# Shaping a nanobody against a mycobacterial helix-turn-helix protein

The target is an HTH cro/C1-type domain-containing protein from Mycobacteriaceae. All structures and outcomes here are computed predictions, untested by experiment.

Target sequence: MGIDLFPGITKPTSRDRLGIELADEQLGMIFGMRRVRQECGLSISEVAEAMKVDPAQVSRLESGATNPTMATLRRYAKAVGAVFRVQVRHWQDEQTRMVKRSVEAWESRDEAPSSAEVVSPEFHLKQISAPR

Starting nanobody: QVKLEESGGGLVQAGGSLRLSCAASERGVDIELLAWFRQAPGAEREFVAVITWDGSVTYYADSVKGRFTISRDNAKVTVYLQMNNLKREDTAVYFCAVQALELIGGERYKIYYWGQGTQVTVSS

In silico complex, binder last:
Amino acid sequence: MGIDLFPGITKPTSRDRLGIELADEQLGMIFGMRRVRQECGLSISEVAEAMKVDPAQVSRLESGATNPTMATLRRYAKAVGAVFRVQVRHWQDEQTRMVKRSVEAWESRDEAPSSAEVVSPEFHLKQISAPR
Amino acid sequence: QVKLEESGGGLVQAGGSLRLSCAASERGVDIELLAWFRQAPGAEREFVAVITWDGSVTYYADSVKGRFTISRDNAKVTVYLQMNNLKREDTAVYFCAVQALELIGGERYKIYYWGQGTQVTVSS
């Protein structure tokens, strides 16, 4: 009955899980830069003018529903005054880091939950719907 | 939902060995991590060991490194804790724990499940 977390994949491999992590990182970068725009008080129209594009194109980019080129992402970052820094690691090293973080979160919980009481929204692939 | 059934606890002499097992049943969830925690009388629950679902990464608390080994059965969702060179300080209730991903309302969430615990007592 559950919805397939990896569509078309019954038993997701380590590679499939890497693919999801990369997609989440891409969305996180876009939404992080949108947060910079909002915190700086820049309107979509102001950013669109700096980028020489329609405001609708900026809105679609910020929704996370498009697949922008790196060139587009750099132009957007420049327009909103955002900087991003990239660290690339082997997946095995990243898995080790992820496990350690999960253990730390597990240890920091103050109560023993019943099964299914503790819910974490760390994977939100369907949370990419943004205002249009 | 994931149901966890621990077994293998008991009384053992210091220096001895014991193997804990935890069978996880699942329906409609993706298990990511399988772990053991323990709670000694009067203490807070503490992490012991964890293994990824595919077995590629393990991680241990400093107090058990080199003495305890976590493993899993490829054919079933079963996790084991081999405990060697047991010490009086290892006396505790041992809990199996699972971190799973579940879809709730179209969103993916991390859900944590706990077993009932199995007693391990190390005598002098």

Numbering runs sequentially along each chain, without an antibody numbering scheme. The starting binder sits against a target helix, gathering L33, A35, F37, A97, Q99, Y112 and W114 around the target's W106. Its CDR2 loop meets the same helix, while CDR1 and CDR3 reach target L5, and binder E32 forms a salt bridge with target R17.

Each design changes the binder and is compared with the working design, the best so far.

## Design 1

L101 rests on target L5, and Y112 on target W106 and R109. What do L101->F and Y112->V do?

Prediction: Binding is essentially unchanged, so the starting design stays. F101 only grazes target R17. V112 keeps W106, reaches V119 and forms a backbone hydrogen bond with E117. Gains and losses may cancel.

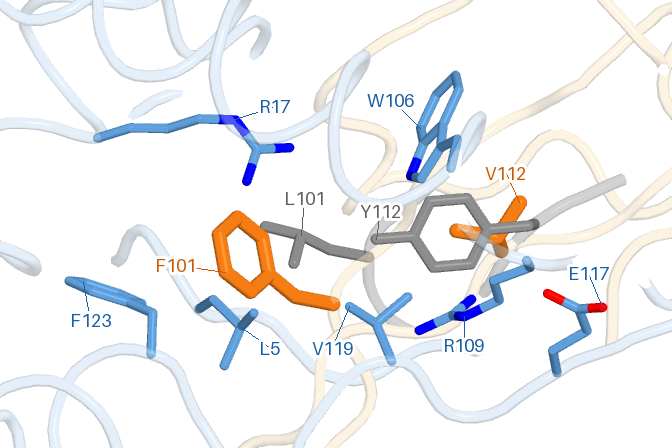
L101->F and Y112->V near target L5, R17, W106 and V119, with old side chains gray, new ones orange and target residues blue. Only one of the repeated predictions is pictured each time, with dashes for its possible hydrogen bonds; only those that persist from model to model count as bonds in the text.

## Design 2

D30 in CDR1 lies against target L5, while I111 in CDR3 brushes target A116 and V118. How do D30->F and I111->V fare?

Prediction: Affinity rises, and this becomes the working design. F30 packs against target F6 and P12; V111 makes no lasting contact. An aromatic ring plausibly suits that nonpolar loop better than a carboxylate, though neither change is tested alone.

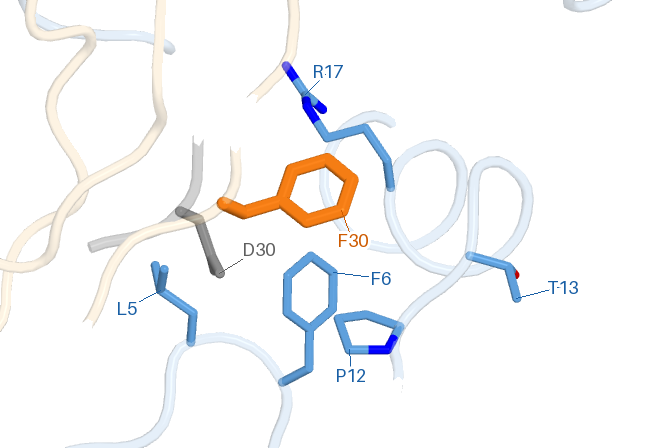
D30->F beside target L5, F6 and P12.

## Design 3

L33 touches target W106, V98 skims it, L101 meets target R17, and Y109 meets target I128. What follows from L33->W, V98->I, L101->Y and Y109->N?

Prediction: Affinity falls sharply, and the changes are dropped. The model cannot place the binder with confidence, so there are no contacts to interpret. Tryptophan might crowd the space around target W106, but any of the changes could be responsible.

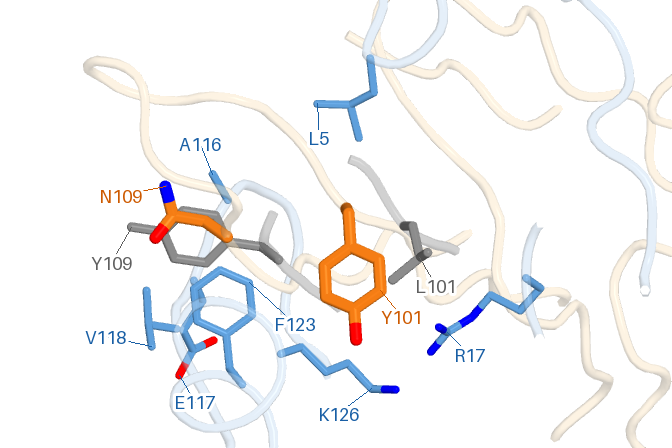
L101->Y and Y109->N with target L5, R17, V118 and F123.

## Design 4

F30 lies on target F6 and P12, and V111 has no stable partner. What happens with F30->E and V111->I?

Prediction: The effect is negative, so Design 2 stays. E30 only grazes target L5, F6 and P12, and I111 brushes E117. A charged side chain probably makes a poor substitute for the ring on this nonpolar patch.

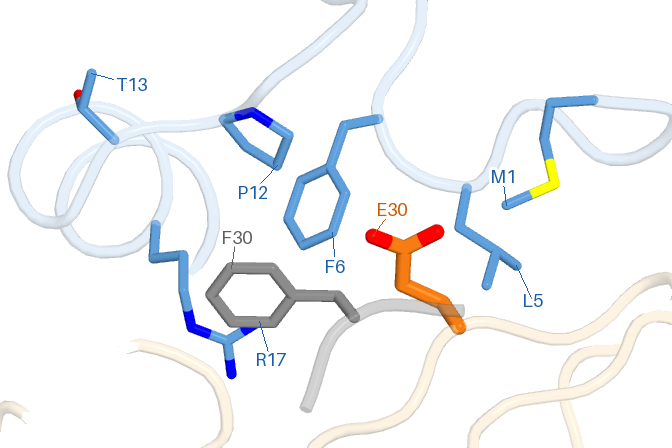
F30->E near target L5, F6 and P12.

## Design 5

V29 lightly touches target L5, while G106 in CDR3 has no regular contact. Do V29->H and G106->S matter?

Prediction: The pair is harmless but brings no gain, and is not kept. Neither new side chain engages the target steadily, which may explain the tolerance.

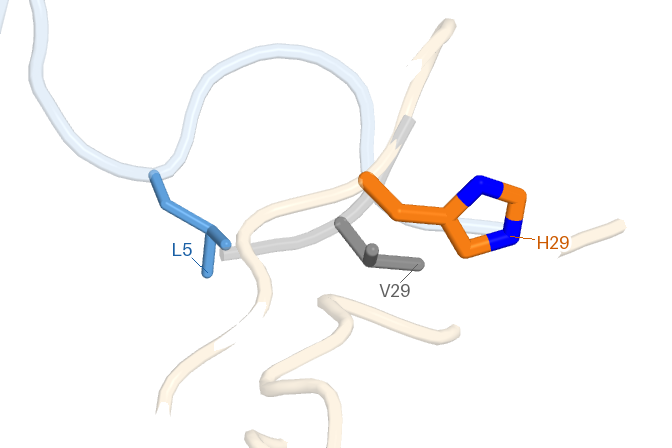
V29->H near target L5.

## Design 6

In CDR3, L101 rests on target R17 and E102 skims target L5. What comes of L101->I and E102->D?

Prediction: Binding stays about level, and Design 2 continues. I101 moves onto target L5 and F123, while D102 grazes I3. Both changes preserve their chemistry, so they may simply exchange comparable contacts.

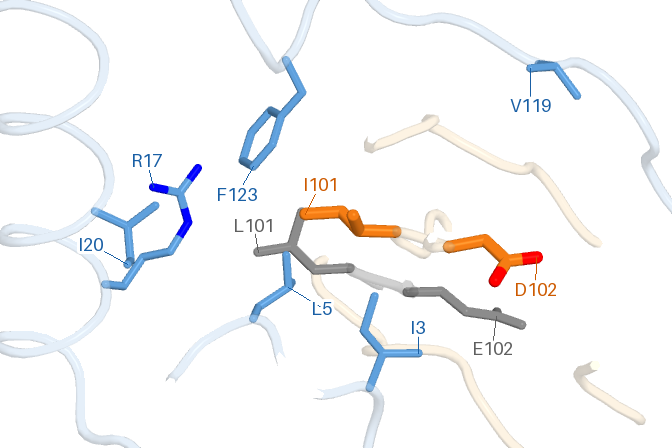
L101->I and E102->D among target I3, L5, R17 and F123.

## Design 7

E32 forms the salt bridge with target R17. V57 in CDR2 lightly touches target Q92, Q95, T96 and V99. How do E32->D and V57->I compare?

Prediction: Binding is improved, making this the working design. D32 retains the salt bridge, and I57 settles against target Q95, although binder hydrogen bonds to target S14 and Q92 disappear. Isoleucine's extra carbon may close a gap, or the shorter acid may hold the bridge with less flexibility.

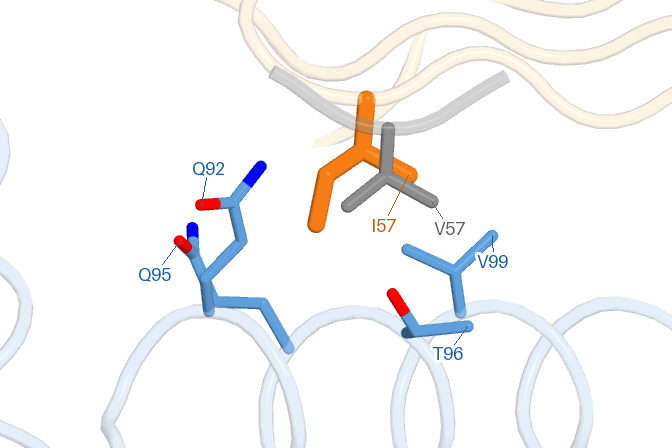
V57->I facing target Q92, Q95, T96 and V99.

## Design 8

F30 contacts target F6 and P12, and K110 brushes target S102 and V119. What is the effect of F30->P with K110->Y?

Prediction: Affinity decreases, so Design 7 stays. P30 touches target L5 in place of F6 and P12, and Y110 forms a backbone hydrogen bond with V119. That bond apparently cannot offset the lost ring, though proline may also constrain CDR1.

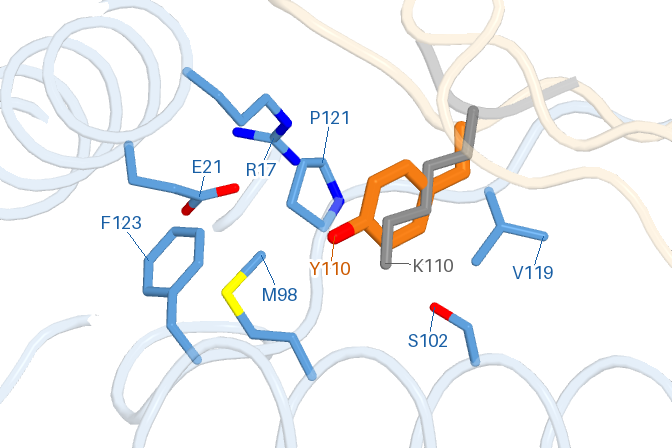
K110->Y near target S102, V119 and P121.

## Design 9

L33 sits on target W106, and V50 on target V103. What do L33->M and V50->I bring?

Prediction: Binding is about the same, and the working design is unaltered. M33 shifts to target M98 and V99, while I50 spans V99, V103 and W106. Both suit this nonpolar helix face, but the wider coverage yields no clear predicted benefit.

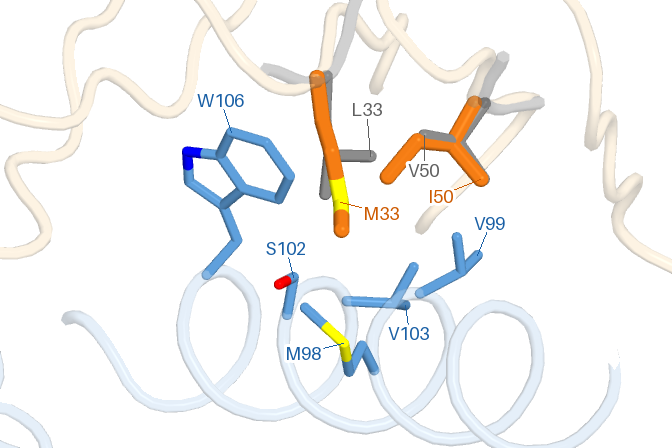
L33->M and V50->I against target M98, V99, V103 and W106.

## Design 10

L33 and V50 still touch target W106 and V103, respectively; binder E26 and E107 have no steady partners. What about E26->G, L33->M, V50->I and E107->F together?

Prediction: The effect is positive, and all four changes enter the working design. M33 and I50 sit as in Design 9, G26 stays clear of the target, and F107 packs on target F31. Since Design 9 was neutral, the gain seems to need E26->G, E107->F or both. The new aromatic contact is the most visible explanation.

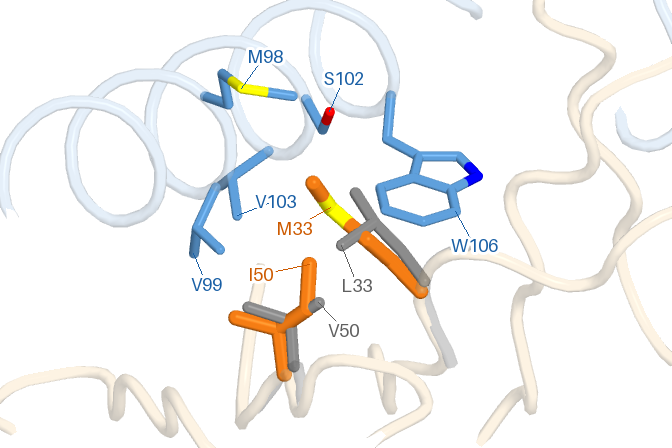
L33->M and V50->I beside target M98, V99, V103 and W106.

## Design 11

Q99 hydrogen-bonds to target S102 and leans on W106, while Y109 lies on target V118. How does the binder respond to Q99->R and Y109->R?

Prediction: Binding is reduced, leaving Design 10 in place. R99 keeps the glutamine's contacts, but it and binder K110 now lie near the positive target R17. R109 merely brushes target E117. Repulsion and lost packing may outweigh a new salt bridge from K110 to target E21.

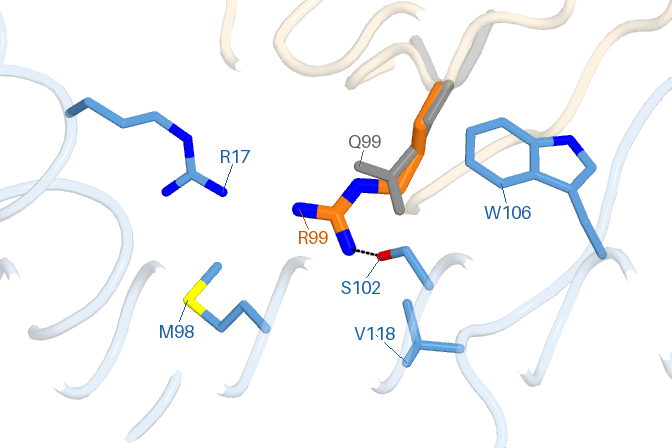
Q99->R near target R17, S102 and W106.

## Design 12

F30 rests on target F6, and K110 skims target E117, V118 and V119. Where do F30->V and K110->H lead?

Prediction: The pair is harmful and is set aside. V30 touches target L5 and F6, H110 has no lasting contact, and the binder shifts, taking its R108 off L5. Being nonpolar may not be enough at position 30, though H110 could share the blame.

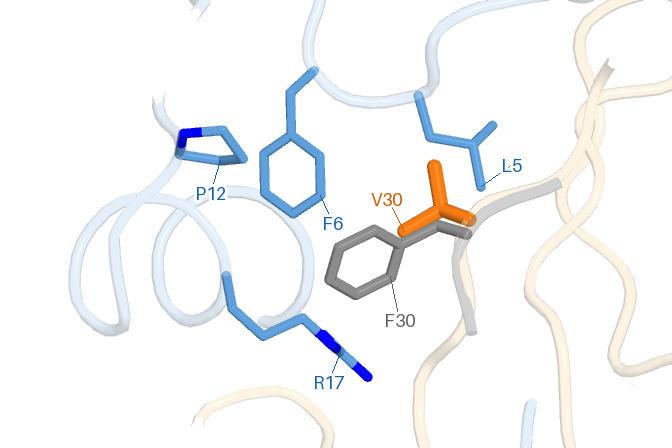
F30->V beside target L5, F6 and P12.

## Design 13

I50 covers target V99, V103 and W106; L101 grazes target L5 and R17; L103 lies on target D4 and L5; Y109 meets target V118. What results from I50->L, L101->D, L103->V and Y109->N?

Prediction: Affinity drops steeply, and the changes are discarded. The binder moves, L50 loses target V103, and binder V103 and N109 make no steady contact. D101 gains a salt bridge with target R17, but binder R108 and K110 also approach that positive charge. Losing packing at several sites probably outweighs the bridge.

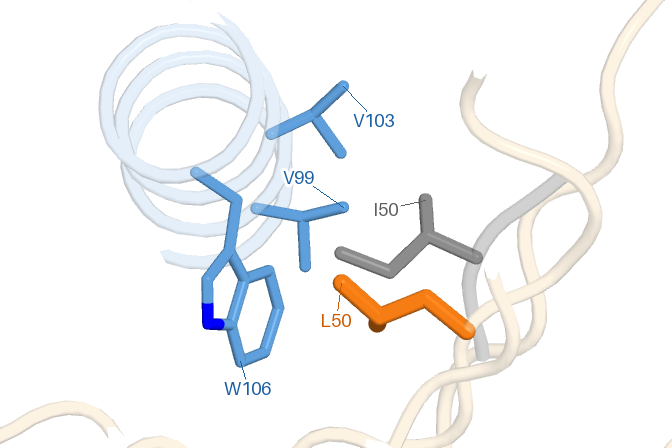
I50->L facing target V99, V103 and W106.

## Design 14

F30 packs against target F6, while V111 has no consistent contact. What do F30->S and V111->L do?

Prediction: Affinity decreases, so Design 10 stays. S30 hydrogen-bonds to the backbone of target D4 and L5, and L111 reaches V118. The binder shifts, and its L103 and R108 leave L5. The new hydrogen bonding seems a poor trade for the ring's packing.

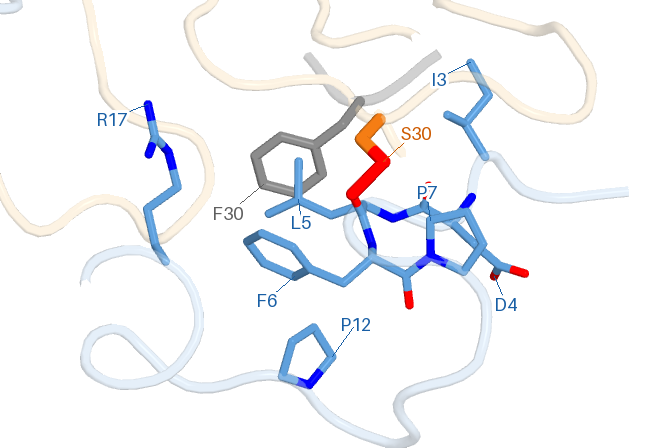
F30->S near target D4, L5 and F6.

## Design 15

G28 has no steady partner, F30 meets target F6, V98 brushes target W106, and Y109 meets target V118. How do G28->T, F30->N, V98->I and Y109->R fare?

Prediction: The combined effect is negative, and none is kept. T28 grazes target M1 and G2, and I98 still skims W106. In a shifted pose, N30 hydrogen-bonds to the backbone of target I3, and R109 to S120. Polar contacts again replace aromatic packing, a likely cost.

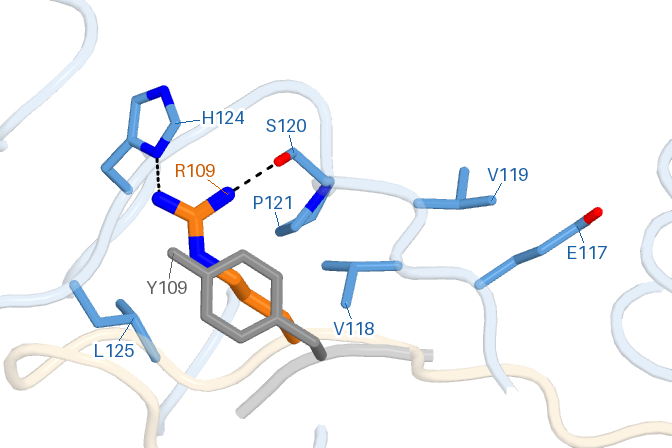
Y109->R near target V118, S120 and P121.

## Design 16

Y59 in CDR2 lies on target V99 and K100, and Y113 in CDR3 just reaches target W106. What follows from Y59->I and Y113->L?

Prediction: Binding is reduced, and the tyrosines stay. I59 keeps the same partners, L113 meets target A116, and the binder shifts. The contacts do not explain the decline.

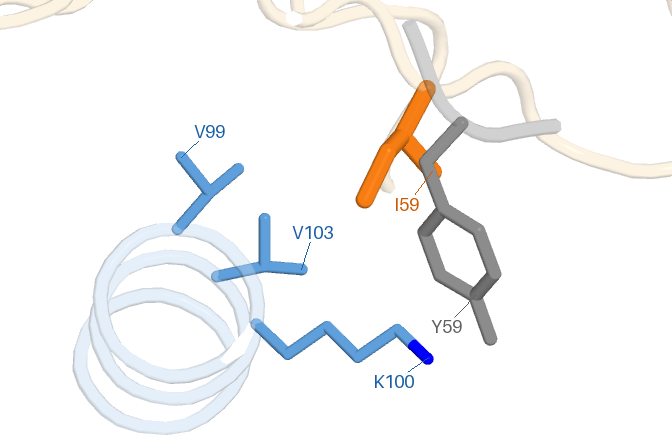
Y59->I against target V99, K100 and V103.

## Design 17

W53 rests on target T13, Y109 on V118, and Y112 on A105 and W106, while K110 skims the target loop at E117 to V119. What comes of W53->Y, Y109->M, K110->H and Y112->T?

Prediction: Affinity falls, so the working design stands. Y53 hydrogen-bonds to the backbone of target T13 and S14, and M109 reaches F123. H110 and T112 form backbone hydrogen bonds with target V119 and E117, respectively, and T112 also bonds to W106. These additions leave the loss unexplained, though smaller side chains may pack less fully.

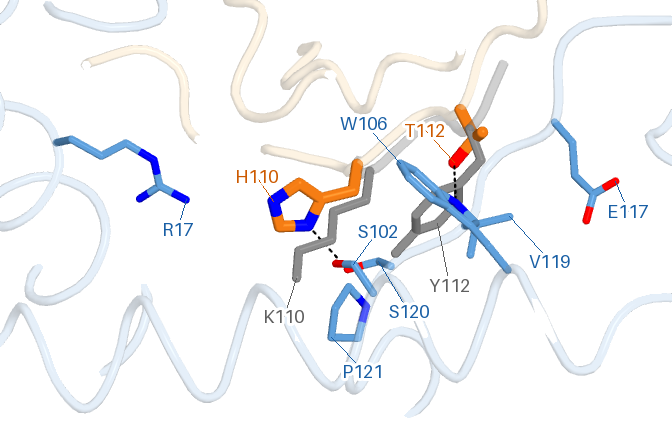
K110->H and Y112->T near target W106, E117, V119 and P121.

## Design 18

I57 contacts target Q95 and V99, and Y112 contacts target A105 and W106. What happens with I57->F and Y112->F?

Prediction: The pair is harmful and is not adopted. F57 moves onto target T96 and V99. F112 keeps the tyrosine's partners, adds V119 and forms a backbone hydrogen bond with E117. No clear cause emerges, although the ring at 57 may fit the helix less well than isoleucine.

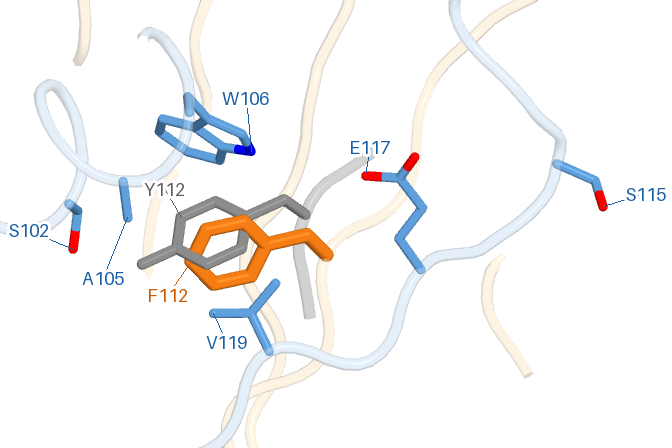
Y112->F beside target A105, W106, E117 and V119.

## The final design

Design 10 is the best overall, carrying E26->G, D30->F, E32->D, L33->M, V50->I, V57->I, E107->F and I111->V. Its predicted binding is much improved over the start, with moderate confidence in the modelled interface.

Final sequence: QVKLEESGGGLVQAGGSLRLSCAASGRGVFIDMLAWFRQAPGAEREFVAIITWDGSITYYADSVKGRFTISRDNAKVTVYLQMNNLKREDTAVYFCAVQALELIGGFRYKVYYWGQGTQVTVSS

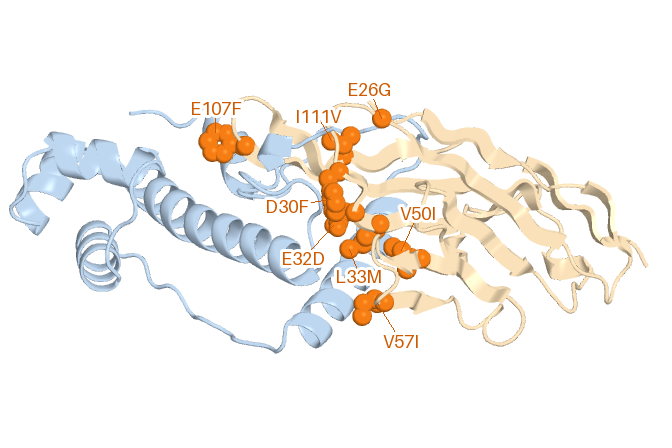
The final complex, with the target pale blue, the binder pale orange and side chains that differ from the start as orange spheres.

## What the target wants from a binder

The predictions favor nonpolar coverage of the target helix from Q95 to W106. Binder A35, F37, I50, A97, Q99, Y112 and W114 surround target W106, with Q99 also hydrogen-bonding to S102. M33, F47, I57 and Y59 cover the rest of that face. Medium aliphatic side chains suit positions 33, 50 and 57.

Beyond the helix, the predictions favor phenylalanine at 30 against target F6, phenylalanine at 107 against F31, leucine at 103 against L5, and tyrosine at 109 against V118. Charges are paired: binder D32 with target R17, and binder R108 with target D24.

The predictions argue against replacing F30 or Y109, bringing positive charge near target R17, and trading packing for hydrogen bonds. Because changes always come in groups, each single-position preference remains an inference.